The target is a response regulatory domain-containing protein from an Omnitrophica bacterium, and the sequence shown may be just one domain of it.

Target sequence: MKKKILVIDDESLMVDMLKRALDSSDVEVAGVTDPEEALRYASQNDIDLVITDIMMPKILGTKLFFELKKMDPFVQVIIITGYPTLQNIVEMLESGASDFILKPFDIINLRSIVNETFSRINRWRALRNQWLAHKKNIK

The starting design is a 75-residue minibinder: MSEERRKELEEKALKVVRKLFPGEKFSKATIKRIGNLFVVSFEEEISELFRKTHEDPFAVETEEELEEMLNYFLS

Co-folded model of the target and the binder:
């Protein structure tokens, strides 16, 4: 099945660029500029990976992350930022973000990070499938 | 879930990921409740100053299922 990415950035040109860079025969990319629209989209669609700018207050980013995980605890979140501090990067990764990307970024590095994230998704999904198959056998 | 039970399951979860991924330095497991699911997150040490958290490999609806799943992967 195709992997599904939701891109969230308040700049529409950035959304368009990320969609072009990541869309492929194996990957479907949706983009929104509004976090509330992002949550509505996530409530109506299965999403494997969220890529989001977190230039807004950290509290909003934490709320967005929490709400996404509430809908699907397997969803992975990559943070993009143009203004990193060591503390902000540490806080995002310790909160459960899958990775981070600094602006400006090159497309090859972006794709590499996304592919690594998909590999982790597949690995955890395989473990879950082993458990579900085992559970059927003991019932 | 009691604090004692939670810590017991967190220790078990940490043993599971260390067994499954022995080349990675997982240092801590934390059980959280997200909606109606129990979710386990794992901290991986990248350096002294940098840790990466992996969330949701073991999202289940009940404590009993969580323990059953952890026991399965330990066996």
């Amino acid at each position: 099945m195709k992997k599904k990415i939701l891109v969230i950035d308040d700049e529409s040109l950035m959304v368009d660029m990320l969609k072009r860079a990541l869309d492929s025969s194996d990957v479907e990319v949706a983009g929104v500029t509004d976090p509330e629209e992002a949550l509505r989209y996530a409530s109506q669609n299965d999403i494997d990976l969220v890529i989001t700018d977190i230039m807004m207050p950290k509290i909003l980013g934490t709320k967005l992350f929490f709400e996404l995980k509430k809908m699907d605890p397997f969803v992975q979140v990559i943070i993009i930022t143009g203004y990193p501090t060591l503390q902000n990067i540490v806080e995002m990764l310790e909160s459960g973000a899958s990775d981070f990307i600094l602006k400006p970024f090159d497309i090859i590095n972006l794709r590499s990070i996304v592919n690594e994230t998909f590999s982790r998704i597949n690995r955890w999904r395989a473990l879950r499938n082993q458990w579900l198959a085992h559970k059927k056998n003991i019932k | 879930m009691s604090e004692e039970r939670r810590k017991e399951l967190e220790e078990k979860a940490l043993k599971v990921v260390r067994k499954l991924f022995p080349g990675e330095k997982f240092s801590k497991a934390t059980i959280k409740r997200i909606g109606n699911l129990f979710v386990v997150s794992f901290e991986e040490e990248i350096s002294e100053l940098f840790r990466k958290t992996h969330e949701d490999p073991f999202a289940v609806e009940t404590e009993e299922e969580l323990e059953e799943m952890l026991n399965y992967f330990l066996s």

The site on the target takes in a loop bearing Pro73 and Phe74, a helical stretch from Leu86 to Glu94, the segment leading to Asp99, and a long helix that includes Arg120, Trp124, Leu127 and Trp131. Every structure and binding effect described here is computed, and none is measured. All changes are made in the binder, and each variant is compared with the working design, the best one so far.

Is Gly35→Lys harmful or helpful to the complex with the target?

Prediction: Very harmful, so the starting design stays. Gly35 sits in a loop and only grazes the target's Lys70, and with lysine there no reliable complex emerges. The loop may need glycine's flexibility, or the new positive charge may repel Lys70.

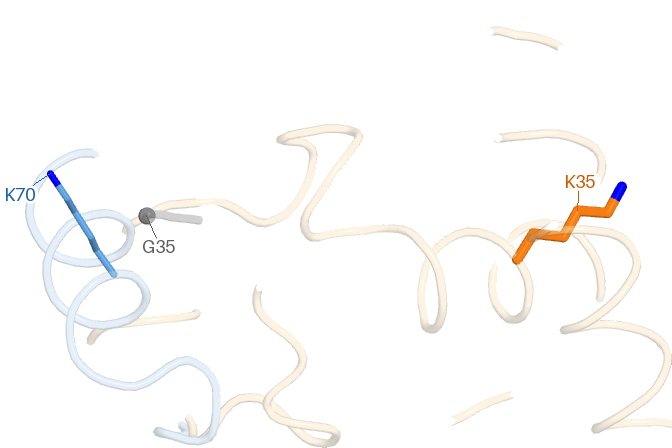
Gly35→Lys, laid onto the earlier pose beside target Lys70, with the old side chain gray, the new one orange and the target blue. In every panel, a dashed line is a polar contact in that particular model; the text goes by what most predictions agree on, which may be fewer bonds.

Compared with the working design, does the Asp56→Val variant bind the target better?

Prediction: No, binding is on a par, and the change is not kept. In the third strand, Asp56 forms a salt bridge with target Lys69, hydrogen-bonds to Gln76 and the Phe74 backbone, and rests against Pro73 and Phe74. Valine gives these up and leans on target Trp124, while binder Pro57 and Phe58 pick up packing. The new nonpolar contacts seem to offset the lost polar ones.

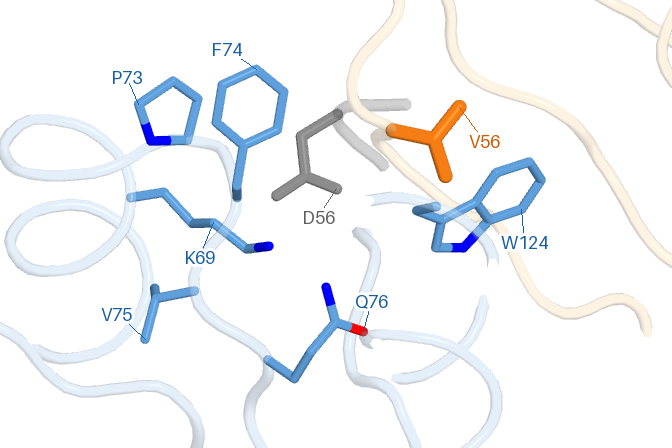
Asp56→Val with target Lys69, Pro73, Phe74, Gln76 and Trp124.

How does predicted affinity respond to Arg51→Lys, Glu55→Asp and Ala59→Met?

Prediction: It holds steady, and the working design stays. The conservative swaps at 51 and 55, in the third strand, involve side chains that hardly reach the target. In the following loop, Met59 repeats alanine's packing on target Pro73 and Phe74 and its backbone hydrogen bond to Arg128, so the extra length finds no new partner.

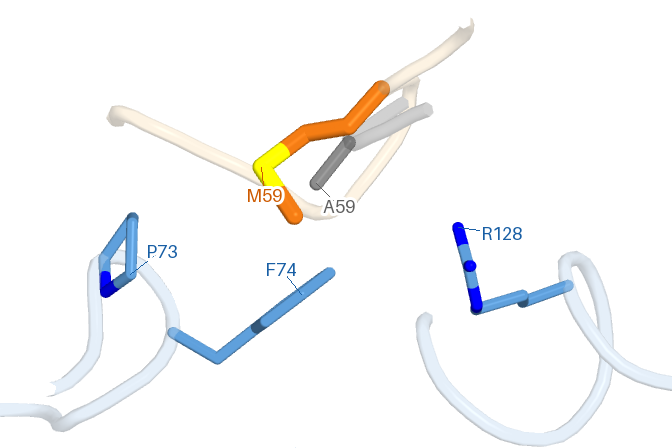
Ala59→Met with target Pro73, Phe74 and Arg128.

Are Leu20→Asn, Val39→Ile and Lys52→Arg together bad news for binding?

Prediction: No, they are good news, and this becomes the working design. Val39, in the second strand, only brushes target Pro73, whereas the larger isoleucine packs against Phe74. Asn20, in the first helix, still touches target Leu127. Arg52 retains lysine's salt bridge to target Asp99 and hydrogen bond to the Ser98 backbone. Binder Phe42 also meets target Trp124, and Glu55 and Pro57 meet Phe74. Fuller coverage of these rings may explain the gain, though no single change can be credited.

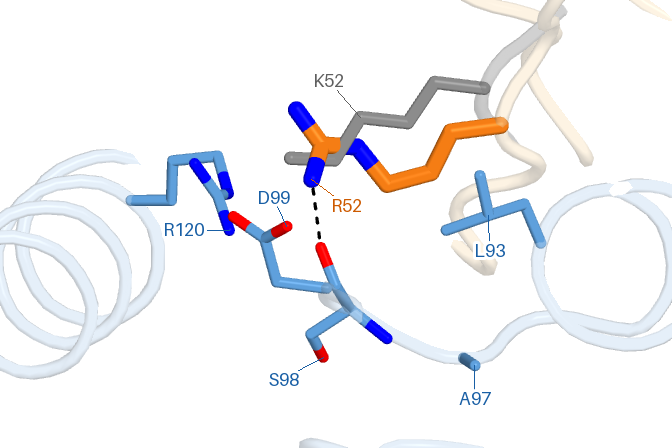
Lys52→Arg with target Ser98, Asp99 and Arg120.

Do His54→Leu and Asp56→Glu do anything to binding?

Prediction: Yes, they weaken it and are dropped. His54 lies lightly against target Arg120 and Trp124, and leucine brushes only Arg120. Asp56 packs on Trp124 in the working design, and glutamate adds a hydrogen bond to it. However, binder Glu55 leaves target Phe74 and Phe58 leaves Arg128, losses that may outweigh the new bond.

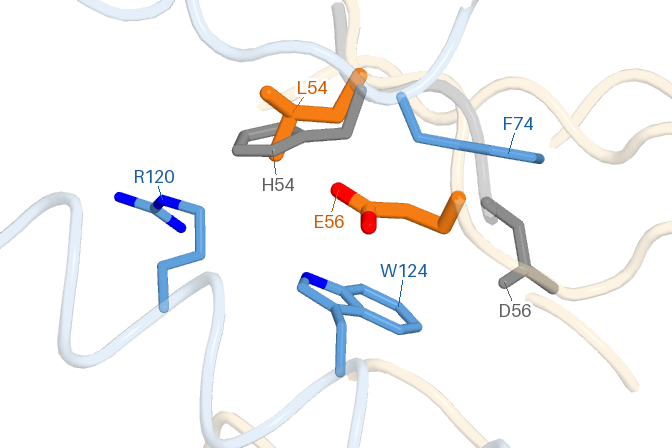
His54→Leu and Asp56→Glu with target Phe74, Arg120 and Trp124.

Do Glu55→Arg and Asp56→Arg help or harm the complex?

Prediction: They harm it and are not kept. Arg55 maintains the packing on target Phe74 and adds a hydrogen bond to the Ser95 backbone. Arg56 stays on target Trp124 but brings positive charge close to Arg120, and binder Phe58 loses Arg128. Repulsion from this arginine-rich helix is a plausible cause.

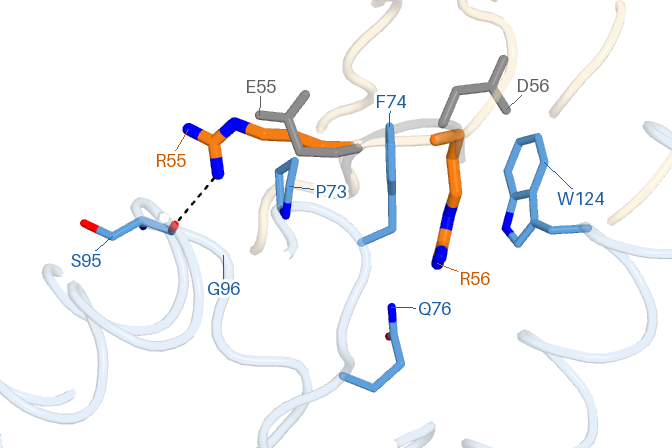
Glu55→Arg and Asp56→Arg with target Phe74, Ser95 and Trp124.

Does the variant with Glu55→Arg, Glu68→Tyr and Phe73→Thr bind better than the working design?

Prediction: No, binding declines sharply, and the working design stands. Beforehand, Glu55 rests on target Phe74, while in the second helix Glu68 skims target Trp131 and the binder's Phe73 covers Leu127, Gln130 and Trp131. The variant has no dependable placement on the target. Small, polar threonine could leave that patch exposed, but the other changes may contribute.

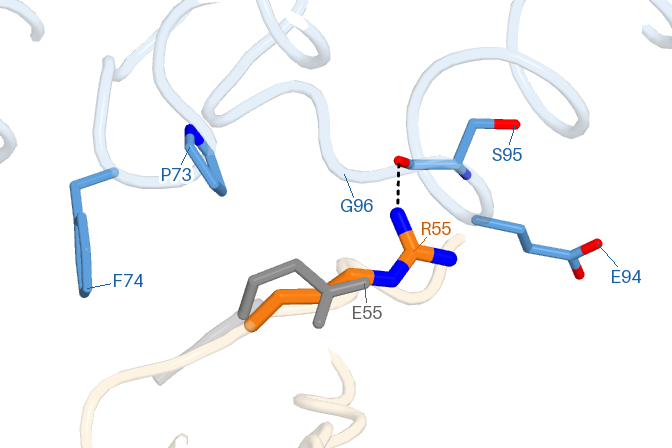
Glu55→Arg with target Pro73, Phe74, Glu94 and Ser95.

What happens to predicted affinity with Phe50→Leu and Thr53→Ile?

Prediction: It falls, and neither change is adopted. From its loop, Phe50 spans target Leu86, Ile89, Val90 and Leu93, while the smaller leucine reaches only Val90 and Leu93. Ile53 packs against target Glu94 and Gly96 but lacks threonine's hydrogen bonds to the Leu93 and Glu94 backbones. Either loss could account for the decline.

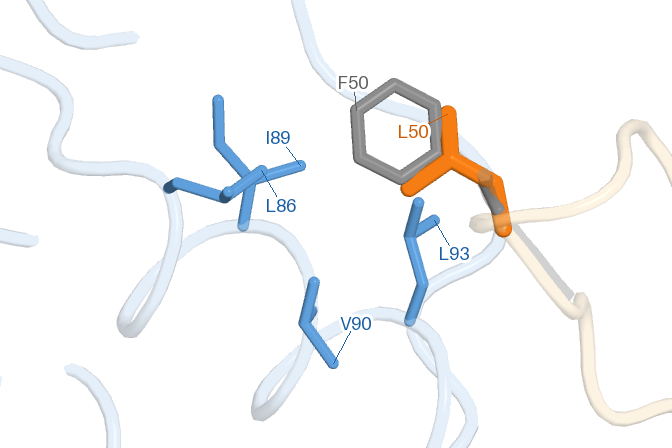
Phe50→Leu with target Leu86, Ile89, Val90 and Leu93.

Is the pairing of Thr53→Lys and Glu55→Asp bad news for binding?

Prediction: Yes, it is bad news, and the working design stays. Lys53 preserves the backbone hydrogen bond to target Leu93 but loses threonine's bond and packing with Glu94. The shorter Asp55 no longer reaches target Phe74. Aspartate appeared here earlier in a neutral variant, which points toward position 53, although the surrounding design has since changed.

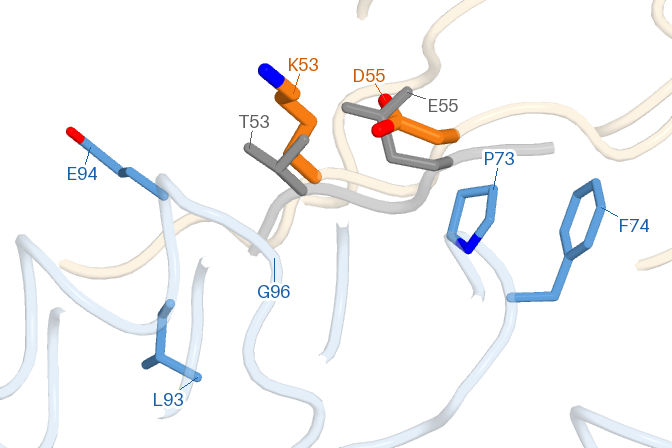
Thr53→Lys and Glu55→Asp with target Phe74, Leu93 and Glu94.

Do Ile34→Glu, Glu43→Gln and Asp56→Gln affect binding at all?

Prediction: Yes, they strengthen it, giving a new working design. Positions 34 and 43, in the first and second strands, have no lasting contact with the target before or after. Gln56 lies on target Trp124 as aspartate did, and the binder's Phe73 loses touch with Gln130. These contacts do not explain the gain.

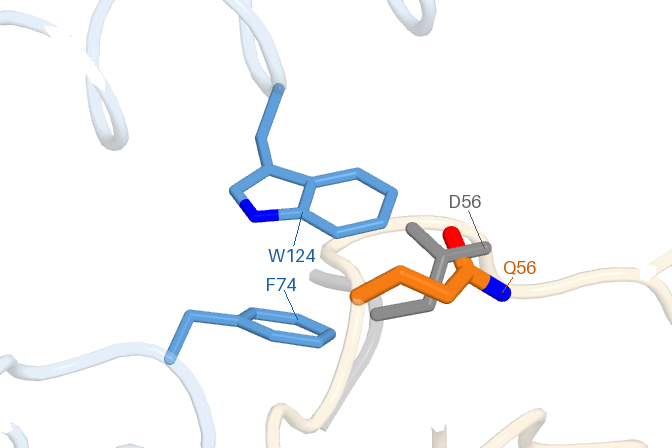
Asp56→Gln with target Phe74 and Trp124.

Is Pro57→His harmful or helpful to the complex?

Prediction: Helpful, and it is carried forward. Just after the third strand, proline packs against target Phe74 and Trp124, whereas histidine lies against Pro73 and Phe74. Its neighbors gain hydrogen bonds: His54 to target Trp124, and the backbones of Phe58 and Ala59 to target Trp131 and Lys135, respectively. Removing proline's backbone constraint probably lets the loop settle along the long helix.

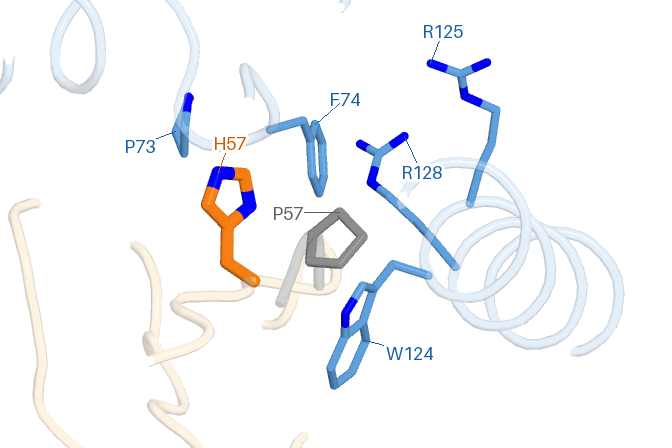
Pro57→His with target Pro73, Phe74, Trp124 and Arg128.

Do Phe21→Asp, Phe58→Trp and Glu65→Met improve on the working design's binding?

Prediction: No, binding declines steeply, and the variant is set aside. The loop residue Phe21 covers target Arg123, Trp124 and Leu127, but aspartate keeps only Arg123, now with a salt bridge. Trp58 lacks phenylalanine's contact with target Arg128 and backbone bond to Trp131. Met65, in the second helix, gives up the salt bridge to target Lys135 and most contact with Trp131. Although binder Glu68 takes over that bridge, new charge pairs apparently cannot make up for so much lost packing and hydrogen bonding.

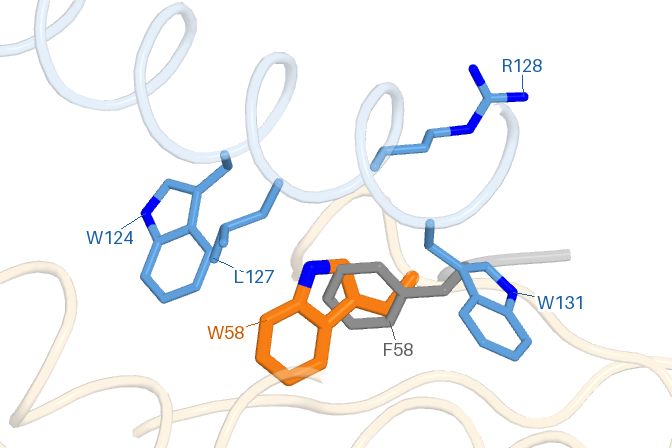
Phe58→Trp with target Trp124, Leu127, Arg128 and Trp131.

How does Leu49→Pro alter predicted affinity?

Prediction: It falls a long way, and leucine stays. Leu49 makes only glancing contact with target Val90. With proline in this loop the binder shifts, bringing Pro49 against target Asn109 and Ile113 and pulling Phe50 off Leu86, Ile89 and Val90. Leu49 therefore seems to matter through the loop shape that positions its neighbor.

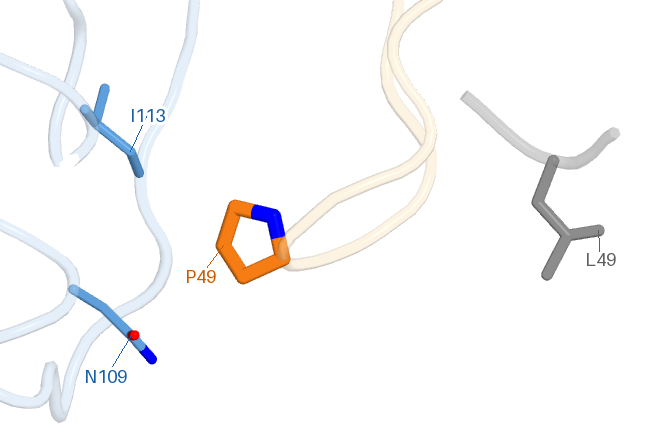
Leu49→Pro with target Asn109 and Ile113, the old binder laid onto the new pose.

Are Glu55→Val and Phe73→Leu bad news for binding?

Prediction: No, they are good news, and both join the working design. Glu55 by now only skims target Pro73, while valine, a branched residue well suited to strands, packs against Phe74. Leu73 keeps the hold on target Leu127 and trades Trp131 for Gln130. A nonpolar partner for Phe74 may be the benefit, but the two changes are not tested separately.

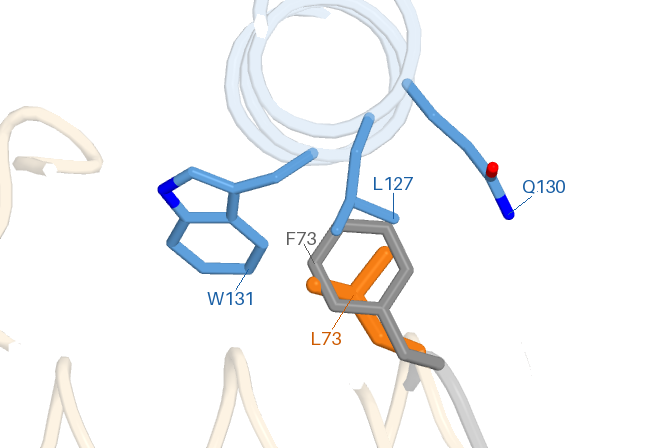
Phe73→Leu with target Leu127, Gln130 and Trp131.

Do Phe50→Ile, Val60→Trp and Tyr72→Asn do anything to binding?

Prediction: Yes, they weaken it greatly and are discarded. Ile50 scarcely reaches the target's Ile89, Val90 and Leu93, which phenylalanine covers along with Leu86. In the loop, Trp60 touches target Trp131 just as valine does. In the second helix, Asn72 keeps target His134 but loses tyrosine's packing on Gln130 and Trp131. The hydrogen bonds from binder His54 and Phe58 also disappear. Shrinking aromatic side chains at both ends of the interface is a likely cause.

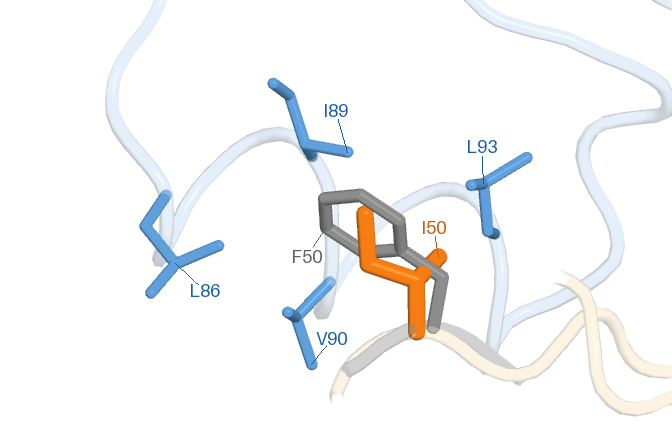
Phe50→Ile with target Leu86, Ile89, Val90 and Leu93.

Are Arg52→Lys, Gln56→Phe and Tyr72→Phe harmful or helpful to the complex?

Prediction: Harmful, so the working design stays. Lys52 retains the bonds to target Asp99 and Ser98, and Phe72 matches tyrosine's contacts. Phe56 extends from target Trp124 to Arg128, which binder His57 also engages. Yet His54, Phe58 and Ala59 lose their hydrogen bonds to the target's long helix. The bulky ring at 56 may displace the loop, though its effect is not isolated.

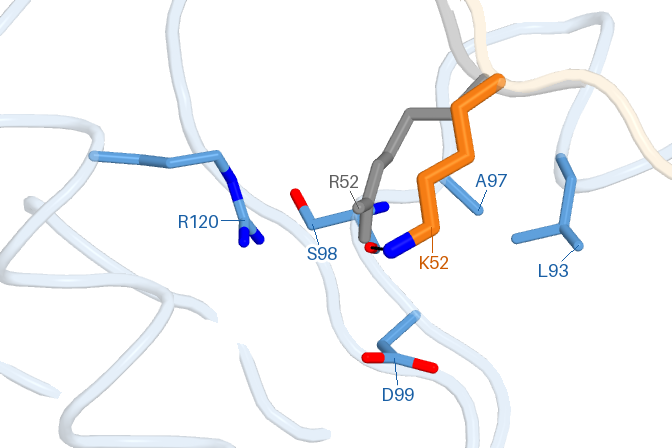
Arg52→Lys with target Leu93, Ser98, Asp99 and Arg120.

The best design overall carries Leu20→Asn, Ile34→Glu, Val39→Ile, Glu43→Gln, Lys52→Arg, Glu55→Val, Asp56→Gln, Pro57→His and Phe73→Leu. It is predicted to bind far better than the starting design, with a confidently modelled interface.

Final sequence: MSEERRKELEEKALKVVRKNFPGEKFSKATIKREGNLFIVSFQEEISELFRRTHVQHFAVETEEELEEMLNYLLS

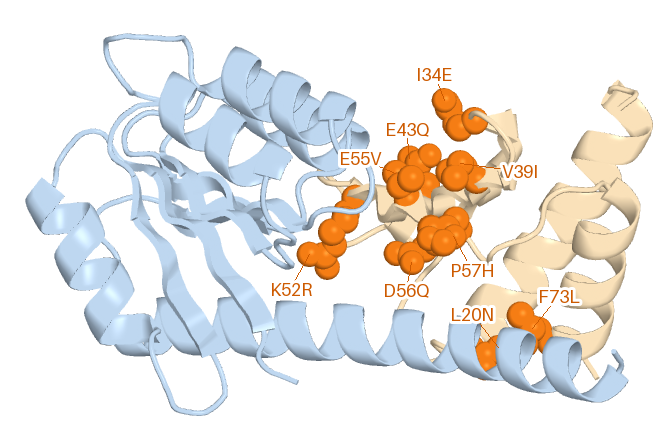
The whole final complex, with the target pale blue, the binder pale orange and side chains that differ from the start as orange spheres.

What does this target want from a binder?

The predictions favor broad coverage of its nonpolar surfaces. Phenylalanine at binder position 50 spans the target's Leu86, Ile89, Val90 and Leu93, while Ile39 and Val55 give target Phe74 aliphatic partners. Along the target's long helix, binder Phe21 and Phe42 meet Trp124, Phe58 and Leu73 meet Leu127, and Val60, Met69 and Tyr72 meet Trp131.

They also favor polar contacts that hold this packing in place: a positive side chain at binder position 52 for target Asp99, threonine at 53 for the Leu93 and Glu94 backbones, and acidic residues at 24 and 65 for Arg123 and Lys135. Histidine is preferred to proline at 57, apparently because it lets binder residues 54, 58 and 59 hydrogen-bond to the long helix.

The clearest changes to avoid are lysine at binder position 35 and proline at 49, each strongly unfavorable on its own. Evidence from combined changes also argues against smaller side chains at 21, 50 and 72, threonine at 73, replacing Thr53, arginine at 55, and arginine or phenylalanine at 56.